The binder covered a mixed surface of the DUF7723 domain-containing protein from Eubacteriales: a strand with exposed backbone and hydrophobic side chains, the helices and loops beside it, and an acidic tail. The binder was an antibody Fv with a heavy chain (HC) and a light chain (LC). Nothing was tested at the bench; all structures and binding effects were model predictions.

Target sequence: MQLDIKDVADAADMIINGYAYTQEGKYIRILNLNRPNHAAVIYDDKIVETNMDDIENQIVLDYYLNNKQFMED

Starting design: VH: QVQLQESGPGLVKPSQTLSLTCSFSGFSLSERRVHLGWIRQPSGKGLEWLAYIFRVDAKLYNPSLKSRLTISKDTSKNQVSLKITSVTAADTAVYFCARAHVNLFLYWGQGTLVTVSS VL: DIQMTQSTSSLSASVGDRVTITCRASQRIYQLVAWYQQKPGKAVKLLIYYADQLESGVPSRFSGSGSGTDYTLTISSLQQEDFATYFCQQYYDIEATFGQGTKLEIK

Here is the predicted structure of the unmutated complex.
């Protein structure tokens, strides 16, 4: 998959502290726009795939849980 | 053609509630990634974001004003409303509504002036 | 929250001039900056997003640049219709914040 940071930001459903959150069915994809090799996937309110460390995973999950009401269904 | 138009009372007395309506056409709040924001501008000053309303009826308010703001929508009429309670002279501004996508304001109304005066 | 500062509130310039307007963010915002044009009594127009991408229909004399905390809008050859107020905005966070604006006036 070709990664273009501008395209990811433009397609995101929300951006929080430089993390782009994109709804893909029941999955939420997260990309760190300032460290674009850092990505995660949320399913059922849990990180299910990630190449982030434990601290960053908790940060992006907390952002999601506090703001998921703004995500498109 | 996307169009938005604000309407408001023009003049409001201090301590009263300011009510604004945004009427829009050329899009629907049911569209994915589309939401509507309110922004204001006091005379000769910068822009201040006030609130968003999303297609799923989620709402986000500027924290400094949150206790005084209420945003709502009527999807069948293509309208969004904003109320500001307990107004003072500091609330005198031009008020804009805008169609937003991912925190960007793509299309704006022309603005409506609201003056808070005794 | 993220503060956006436009240190110059007003600029005087003539048709044909090259004009640069600056904006500084209180933290790094990684190109997530938009620029808007405002004329009295008219709808605000989005000019530039992602620091340097022109919105559709915006004349090529407008350009944006910057990185980190420092961003600029440049008009390469000022036209009569470009006299307006220009605002920067960060969209790095969900709570939008704007610069105070820079008014561009006829000299």
């Amino acid at each position: 998959m070709q990664l273009d940071i501008k395209d990811v930001a433009d397609a995101a459903d929300m951006i929080i502290n430089g993390y782009a959150y994109t709804q893909e069915g029941k999955y939420i994809r997260i990309l760190n726009l300032n460290r674009p090799n850092h990505a995660a996937v949320i399913y059922d309110d849990k990180i299910v795939e990630t190449n982030m460390d434990d601290i960053e995973n908790q940060i992006v999950l907390d952002y999601y849980l506090n703001n998921k009401q703004f995500m498109e269904d | 053609q996307v169009q938005l138009q604000e309407s408001g009372p023009g003049l409001v007395k201090p301590s009263q509630t300011l009510s604004l309506t945004c009427s829009f056409s050329g899009f629907s709040l049911s569209e994915r990634r589309v939401h509507l924001g309110w922004i204001r501008q006091p005379s000769g000053k910068g822009l201040e974001w006030l609130a968003y309303i999303f297609r799923v009826d989620a709402k986000l308010y500027n924290p400094s004003l949150k206790s005084r703001l209420t945003i709502s929508k009527d999807t069948s009429k293509n309208q969004v409303s904003l109320k500001i309670t307990s107004v003072t002279a500091a609330d005198t501004a031009v008020y804009f509504c805008a169609r937003a996508h991912v925190n960007l304001f793509l299309y704006w109304g022309q603005g409506t002036l609201v003056t808070v005066s005794s | 929250d993220i503060q956006m500062t436009q240190s110059t509130s007003s600029l005087s310039a003539s048709v044909g001039d090259r004009v640069t307007i600056t904006c500084r963010a209180s933290q790094r915002i990684y190109q997530l900056v938009a620029w808007y044009q405002q004329k009295p009594g008219k709808a605000v127009k989005l000019l530039i997003y992602y620091a340097d991408q022109l919105e559709s229909g915006v004349p090529s004399r407008f350009s944006g640049s910057g990185s980190g905390t420092d961003y600029t809008l440049t008009i390469s050859s000022l036209q009569q219709e470009d006299f307006a107020t220009y605002f920067c905005q960060q969209y790095y966070d969900i709570e939008a914040t704007f610069g105070q604006g820079t008014k561009l006036e006829i000299k």

Numbering ran sequentially along each chain rather than by an antibody scheme, and residues without an HC or LC label belong to the target. At the start, HC Phe54, HC Ala58, HC Leu60 and LC Ile94 gathered around target Phe70. HC Asn103, LC Tyr92 and LC Ile94 hydrogen-bonded to the backbone between Ile15 and Gly18, while HC arginines paired with Asp13, Glu72 and Asp73.

## Variant 1: LC 31

LC glutamine 31, which had no steady target contact, was changed to phenylalanine. Computed binding stayed about level, and the start remained the running best. The ring found no lasting partner either, which probably explained the indifference.

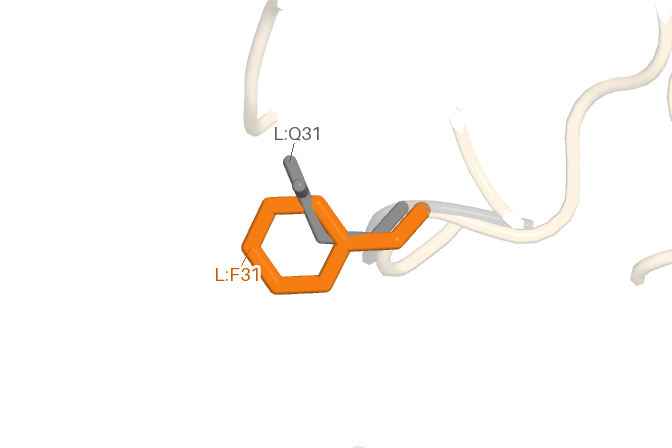
LC glutamine 31 to phenylalanine, with the old side chain gray and the new one orange; target residues, blue in close-ups, were too distant to draw here. Here and below, any dashes link polar atoms that lie close in one sampled model; a bond that most other predictions lack is treated as absent in the text.

## Variant 2: HC 58

HC alanine 58, which rested against Gln69 and Phe70, was changed to asparagine. The variant ranked worse and was dropped. It could not be placed reliably on the target, so its contacts were unknown. A larger, polar side chain may have fitted poorly where a methyl group had met the ring.

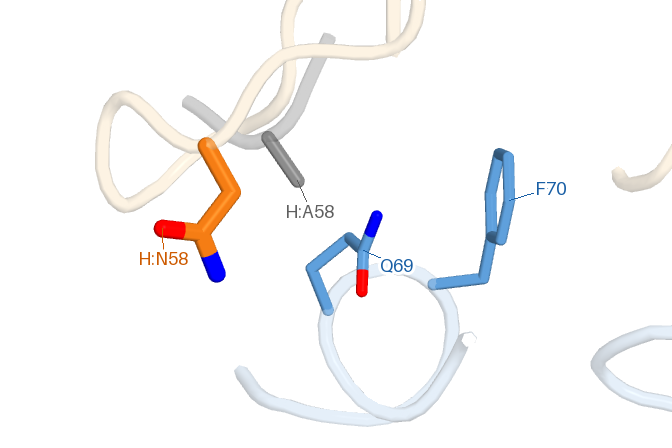
HC alanine 58 to asparagine, beside target Gln69 and Phe70.

## Variant 3: HC 60

HC leucine 60, another neighbour of Phe70, was changed to valine. Predicted affinity decreased, so leucine stayed. The modelled complex was too uncertain to read, but the shorter, beta-branched side chain plausibly covered the ring less well.

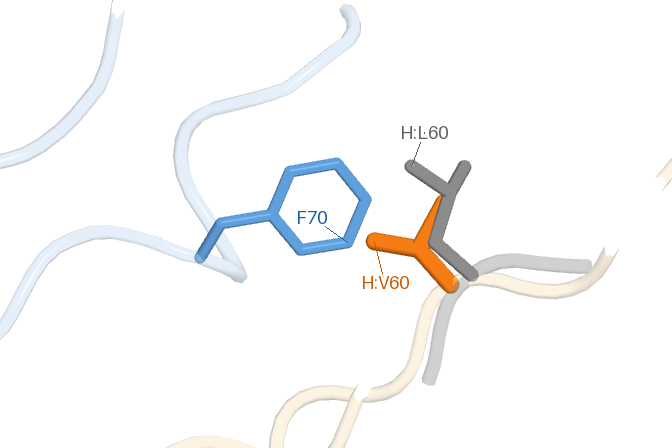
HC leucine 60 to valine, beside target Phe70.

## Variant 4: HC 102 and LC 94

HC valine 102 was changed to leucine, and LC isoleucine 94 to tryptophan. The valine had touched Ala12 and Ile15; the isoleucine had touched Phe70 and shared a backbone hydrogen bond with Ile15. The pair was predicted to weaken binding and was discarded. No dependable binding arrangement emerged. Added bulk may have crowded the centre of the interface, though neither change was tested alone.

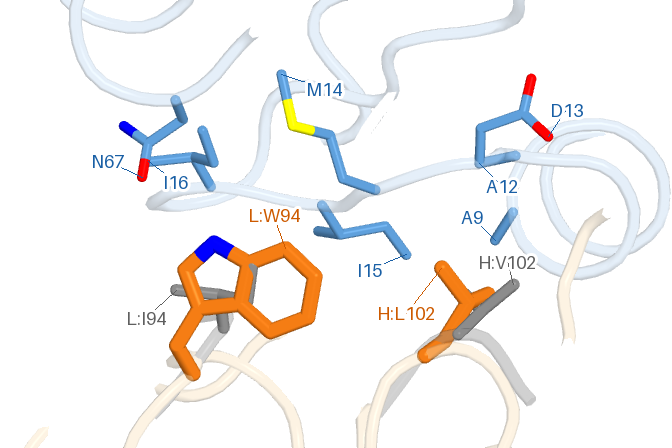
HC valine 102 to leucine and LC isoleucine 94 to tryptophan, with target Ala9, Ala12 through Ile16, and Asn67.

## Variant 5: LC 30

LC tyrosine 30, which lay against Asn34 in a target loop, was changed to serine. This variant was predicted to bind more tightly and became the running best. Serine formed a hydrogen bond to Asn34, suggesting that a compact hydroxyl suited this polar spot better than a large ring.

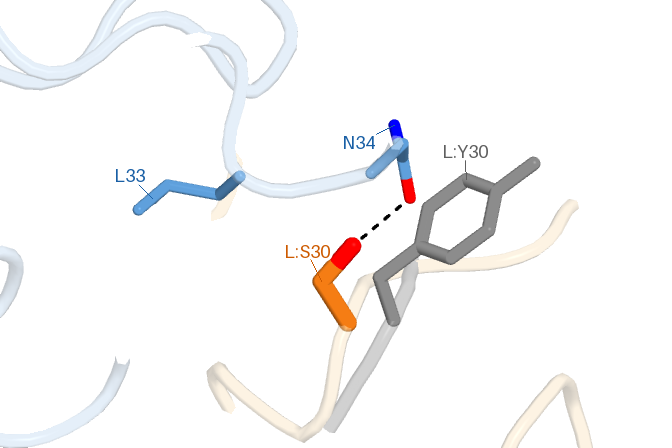
LC tyrosine 30 to serine, near target Leu33 and Asn34.

## Variant 6: HC 54

HC phenylalanine 54, in contact with Phe70, was changed to tyrosine. The ranking was essentially unchanged, and phenylalanine stayed. Tyrosine kept the Phe70 contact, so the ring seemed to matter more than the hydroxyl. Elsewhere, HC His101 gained a hydrogen bond to the Asp10 backbone, while LC Ile94 lost its bond to Ile15.

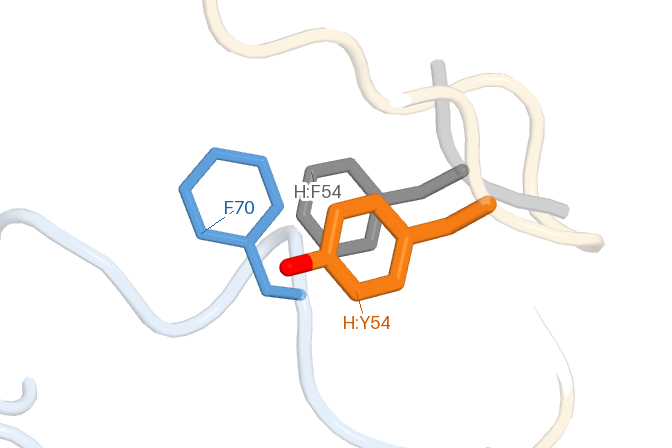
HC phenylalanine 54 to tyrosine, beside target Phe70.

## Variant 7: HC 56

HC valine 56, which only grazed Gln69 and Glu72, was changed to arginine. Computed binding went up, and the arginine joined LC Ser30 in the running best. It merely brushed Glu72, so its own contacts did not explain the gain, although positive charge near the acidic tail may have helped. Elsewhere, HC Arg33 gained a salt bridge with Asp13, HC His101 bonded to the Asp10 backbone, and LC Ile94 reached Ile16.

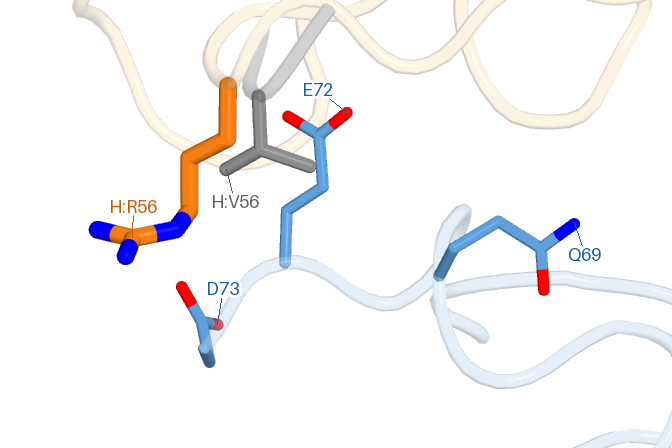
HC valine 56 to arginine, near target Gln69, Glu72 and Asp73.

## Variant 8: LC 53

LC glutamine 53, which leaned on Lys6, was changed to arginine. Predicted affinity held about steady, and the change was not kept. Arginine retained that contact and added salt bridges with Asp4 and Asp7, while LC Ile94 lost its backbone bond to Ile15. Charged groups give up water when they pair, which may have left little net benefit.

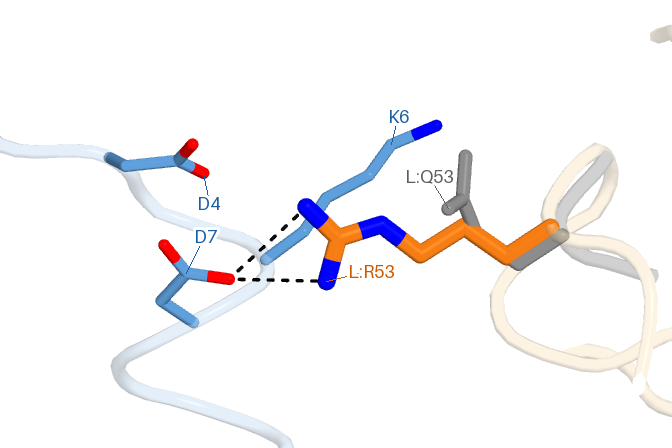
LC glutamine 53 to arginine, with target Asp4, Lys6 and Asp7.

## Variant 9: HC 60 and LC 50

HC leucine 60 to valine was combined with LC tyrosine 50 to alanine. The leucine had contacted Phe70, and the tyrosine Ile5 and Lys6. The combination ranked worse and was set aside. Valine still reached Phe70, but alanine touched only Lys6. Reduced cover of that helix may have hurt, though the valine had already been unfavourable alone.

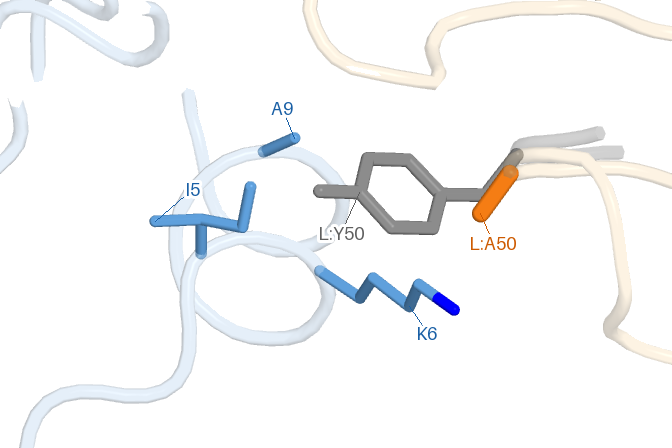
LC tyrosine 50 to alanine, with target Ile5, Lys6 and Ala9.

## Variant 10: HC 60

HC leucine 60, still against Phe70, was changed to tyrosine. The variant was predicted to bind more weakly, and leucine was retained. Tyrosine also contacted Phe70, but the backbone bond between LC Ile94 and Ile15 disappeared. With both a smaller and a larger replacement disfavoured, the site appeared to prefer leucine's particular shape.

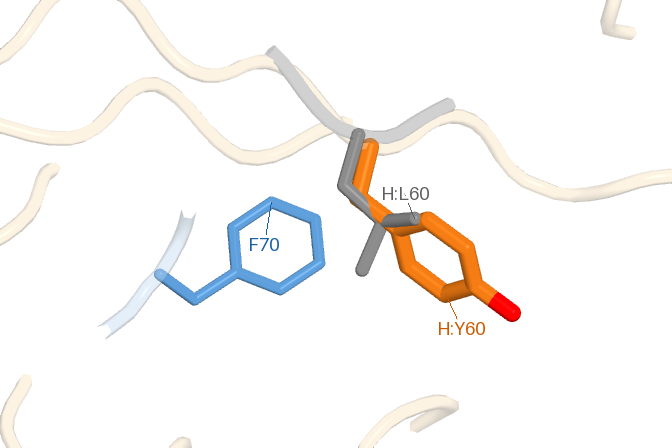
HC leucine 60 to tyrosine, beside target Phe70.

## Variant 11: HC 32

HC arginine 32, then salt-bridged to Asp13 and Asp73, was changed to threonine. Computed binding hardly moved, and the running best stood. Threonine gave up both bridges and lay against Glu72, while HC Arg33 gained a backbone hydrogen bond to that residue. This neighbouring arginine also paired with Asp13, perhaps making the lost charge dispensable.

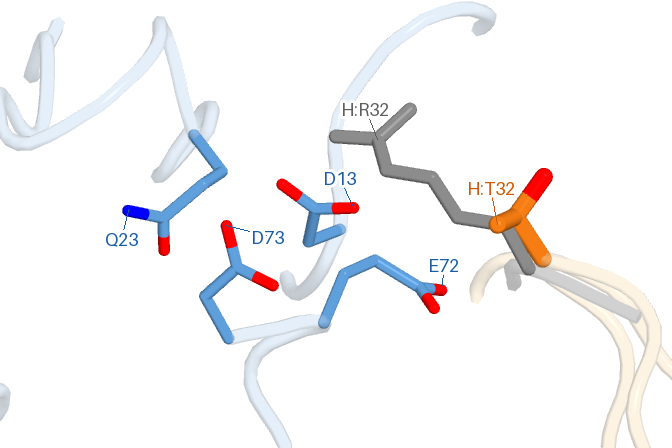
HC arginine 32 to threonine, with target Asp13, Gln23, Glu72 and Asp73.

## Variant 12: HC 33 and LC 30

HC arginine 33 was changed to serine, and LC serine 30 to threonine. The arginine had touched Ala11 and paired with Asp13; LC Ser30 had touched Leu33 and hydrogen-bonded to Asn34. Predicted affinity decreased, and neither change was kept. HC Ser33 only skimmed Asp13 and Glu72, whereas LC Thr30 preserved the loop contacts. The missing salt bridge was therefore the likelier cause, but it was not isolated.

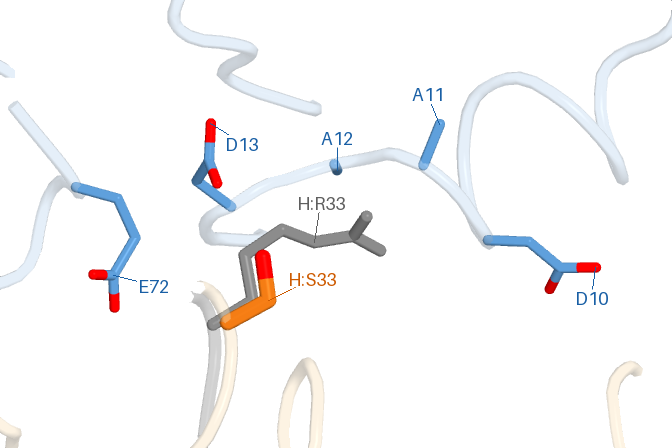
HC arginine 33 to serine, with target Asp10 through Asp13 and Glu72.

## Variant 13: LC 31 and LC 91

LC glutamine 31 to phenylalanine was combined with LC tyrosine 91 to valine. The glutamine had lacked a steady partner, and the tyrosine had only grazed Ile15. The variant ranked better, and both changes entered the running best.

LC Phe31 now nestled against Ile5, Lys6, Ala9 and Leu33, a largely nonpolar patch suited to a ring, while LC Val91 stayed marginal to Ile15. LC Ser30 switched its hydrogen bond from Asn34 to the Leu33 backbone, and the Ile15 backbone gained a bond with HC Asn103 while losing one with LC Ile94. Phenylalanine alone had been neutral in variant 1, so the smaller valine, or the changes kept since then, may have let it settle.

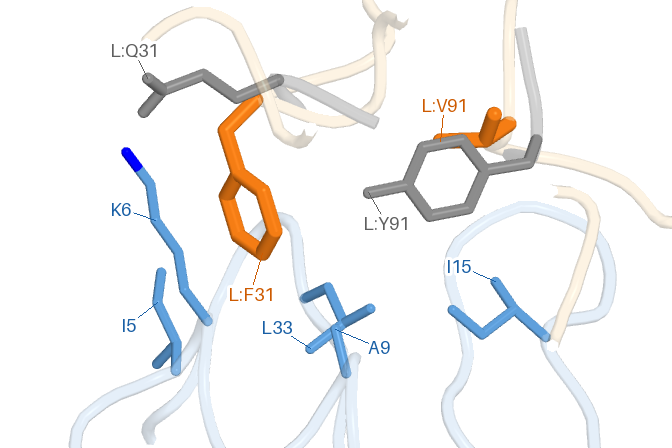
LC glutamine 31 to phenylalanine and LC tyrosine 91 to valine, with target Ile5, Lys6, Ala9, Ile15 and Leu33.

## Variant 14: HC 101 and LC 50

HC histidine 101 was changed to tyrosine, and LC tyrosine 50 to arginine. The histidine had hydrogen-bonded to both the side chain and backbone of Asp10, and LC Tyr50 had lain along Lys6, Ala9 and Asp10. Computed binding went down sharply, and the pair was rejected. HC Tyr101 kept only the backbone bond. LC Arg50 formed a salt bridge with Asp10 but lost Ala9 and the hydrogen bonds involving backbone. The new charge pair apparently could not replace the close fit, though each change's share was unknown.

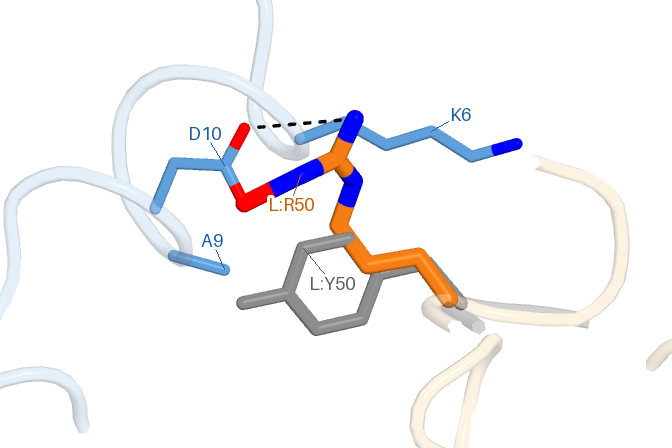
LC tyrosine 50 to arginine, with target Lys6, Ala9 and Asp10.

## Variant 15: HC 54

HC phenylalanine 54, still touching Phe70, was changed to tyrosine in the newer background. It ranked about level with the running best and was not adopted. The Phe70 contact persisted, while HC Arg33 lost a bond to the Ala12 backbone. As in variant 6, either ring seemed adequate.

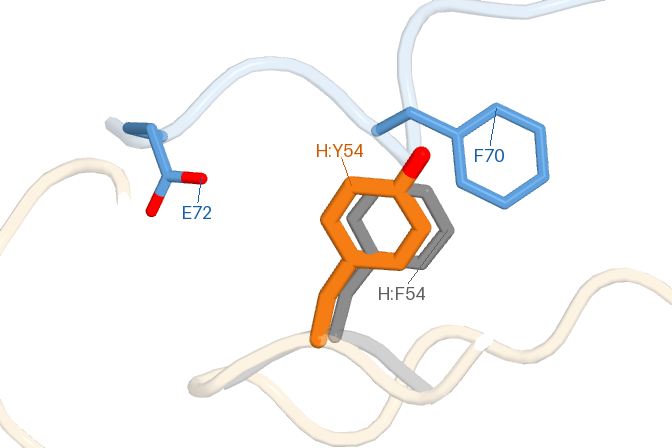
HC phenylalanine 54 to tyrosine, near target Phe70 and Glu72.

## Variant 16: LC 32

LC leucine 32, which sat against target Leu33, was changed to isoleucine. The change was predicted to weaken binding greatly and was dropped. Isoleucine still touched Leu33, and the Ile15 backbone lost its bond with HC Asn103 but regained one with LC Ile94. Branching nearer the backbone may have shifted adjacent loops, although the contacts did not explain so large a loss.

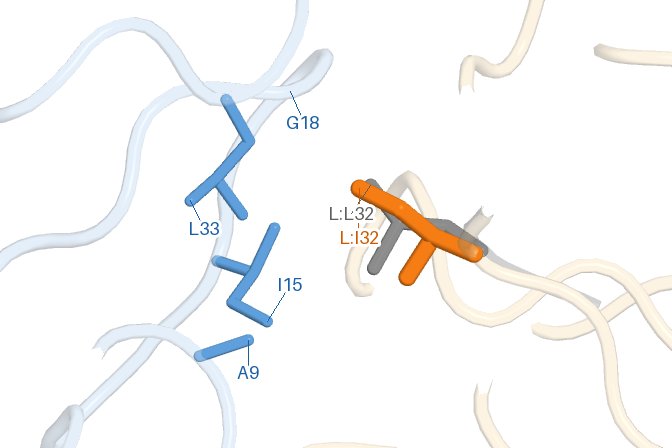
LC leucine 32 to isoleucine, with target Ala9, Ile15, Gly18 and Leu33.

## Variant 17: LC 93

LC aspartate 93, which touched Asn17 and hydrogen-bonded to its backbone, was changed to leucine. The variant ranked far worse, so aspartate stayed. Leucine remained against Asn17 without the hydrogen bond, and LC Ile94 lost contact with Phe70. A nonpolar side chain probably left a backbone group on the target without a partner.

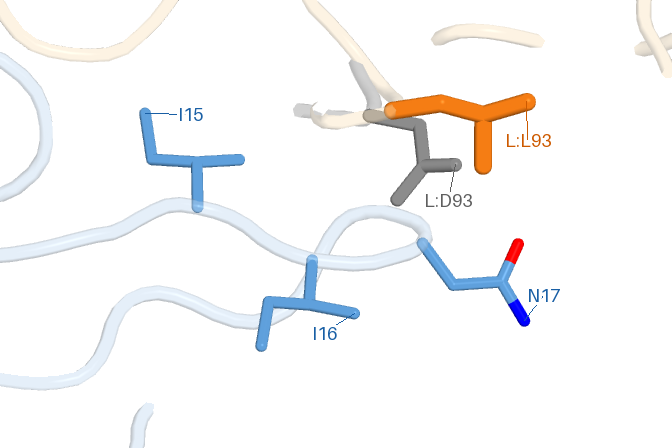
LC aspartate 93 to leucine, with target Ile15, Ile16 and Asn17.

## Variant 18: LC 29 and LC 50

LC isoleucine 29 was changed to tyrosine, and LC tyrosine 50 to leucine. The isoleucine had scarcely reached Asn34; LC Tyr50 had covered Lys6, Ala9 and Asp10. Predicted affinity decreased, leaving the running best in place. LC Tyr29 remained peripheral, while LC Leu50 lost Ala9 and the bond to the Asp10 backbone. LC Phe31 also slipped off Leu33. A looser fit on the helix was a plausible cause, but the two changes could not be separated.

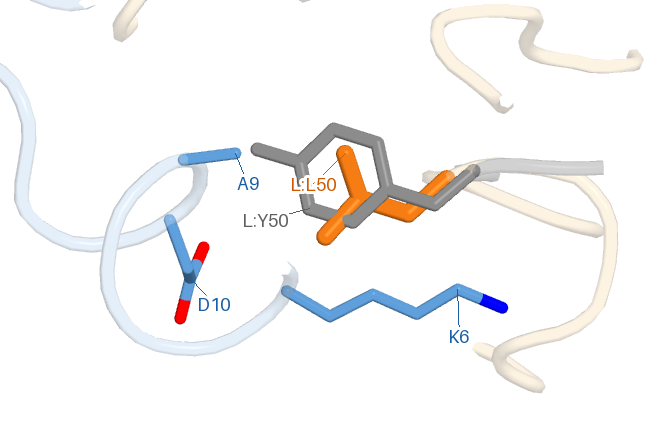
LC tyrosine 50 to leucine, with target Lys6, Ala9 and Asp10.

## The overall best design

Variant 13 was the overall best and ranked far better than the start. It carried LC tyrosine 30 to serine, HC valine 56 to arginine, LC glutamine 31 to phenylalanine and LC tyrosine 91 to valine. In its confidently predicted interface, HC Arg56 formed a salt bridge with Asp73.

Final design: VH: QVQLQESGPGLVKPSQTLSLTCSFSGFSLSERRVHLGWIRQPSGKGLEWLAYIFRRDAKLYNPSLKSRLTISKDTSKNQVSLKITSVTAADTAVYFCARAHVNLFLYWGQGTLVTVSS VL: DIQMTQSTSSLSASVGDRVTITCRASQRISFLVAWYQQKPGKAVKLLIYYADQLESGVPSRFSGSGSGTDYTLTISSLQQEDFATYFCQQVYDIEATFGQGTKLEIK

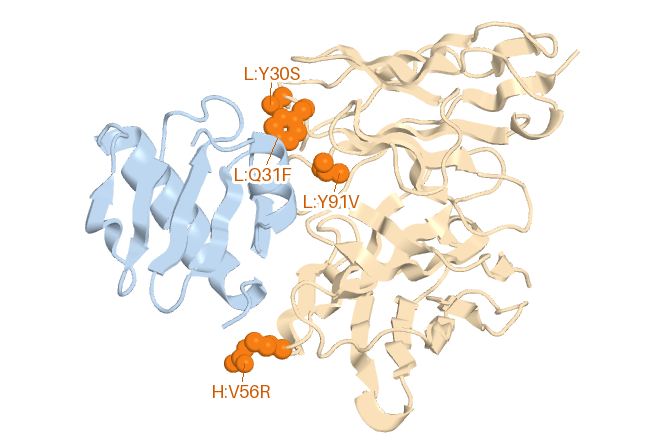
The whole final complex, with the target pale blue, the binder pale orange and the side chains that differ from the start as orange spheres.

## What the predictions favoured

Around target Phe70, the predictions favoured a snug nonpolar group: an aromatic ring at HC 54, alanine at HC 58 and leucine at HC 60. Along the strand and following loop, they favoured keeping the moderately sized HC Val102 and LC Ile94, and especially the hydrogen-bonding LC Asp93. HC Asn103 and LC Tyr92 also held this backbone but were never varied.

Across the first helix and the Leu33 loop, the preferred set was serine at LC 30, phenylalanine at LC 31 alongside valine at LC 91, leucine at LC 32, tyrosine at LC 50 and histidine at HC 101. Evidence for the last two came only from paired changes. Near Asp13 and the acidic tail, the best design used arginines at HC 33, HC 55 and HC 56, whereas salt bridges from HC 32 or LC 53 made little predicted difference.

The predictions argued against adding bulk over the strand, resizing HC 60, beta-branching at LC 32, and replacing a polar partner of the target backbone with a hydrophobic side chain.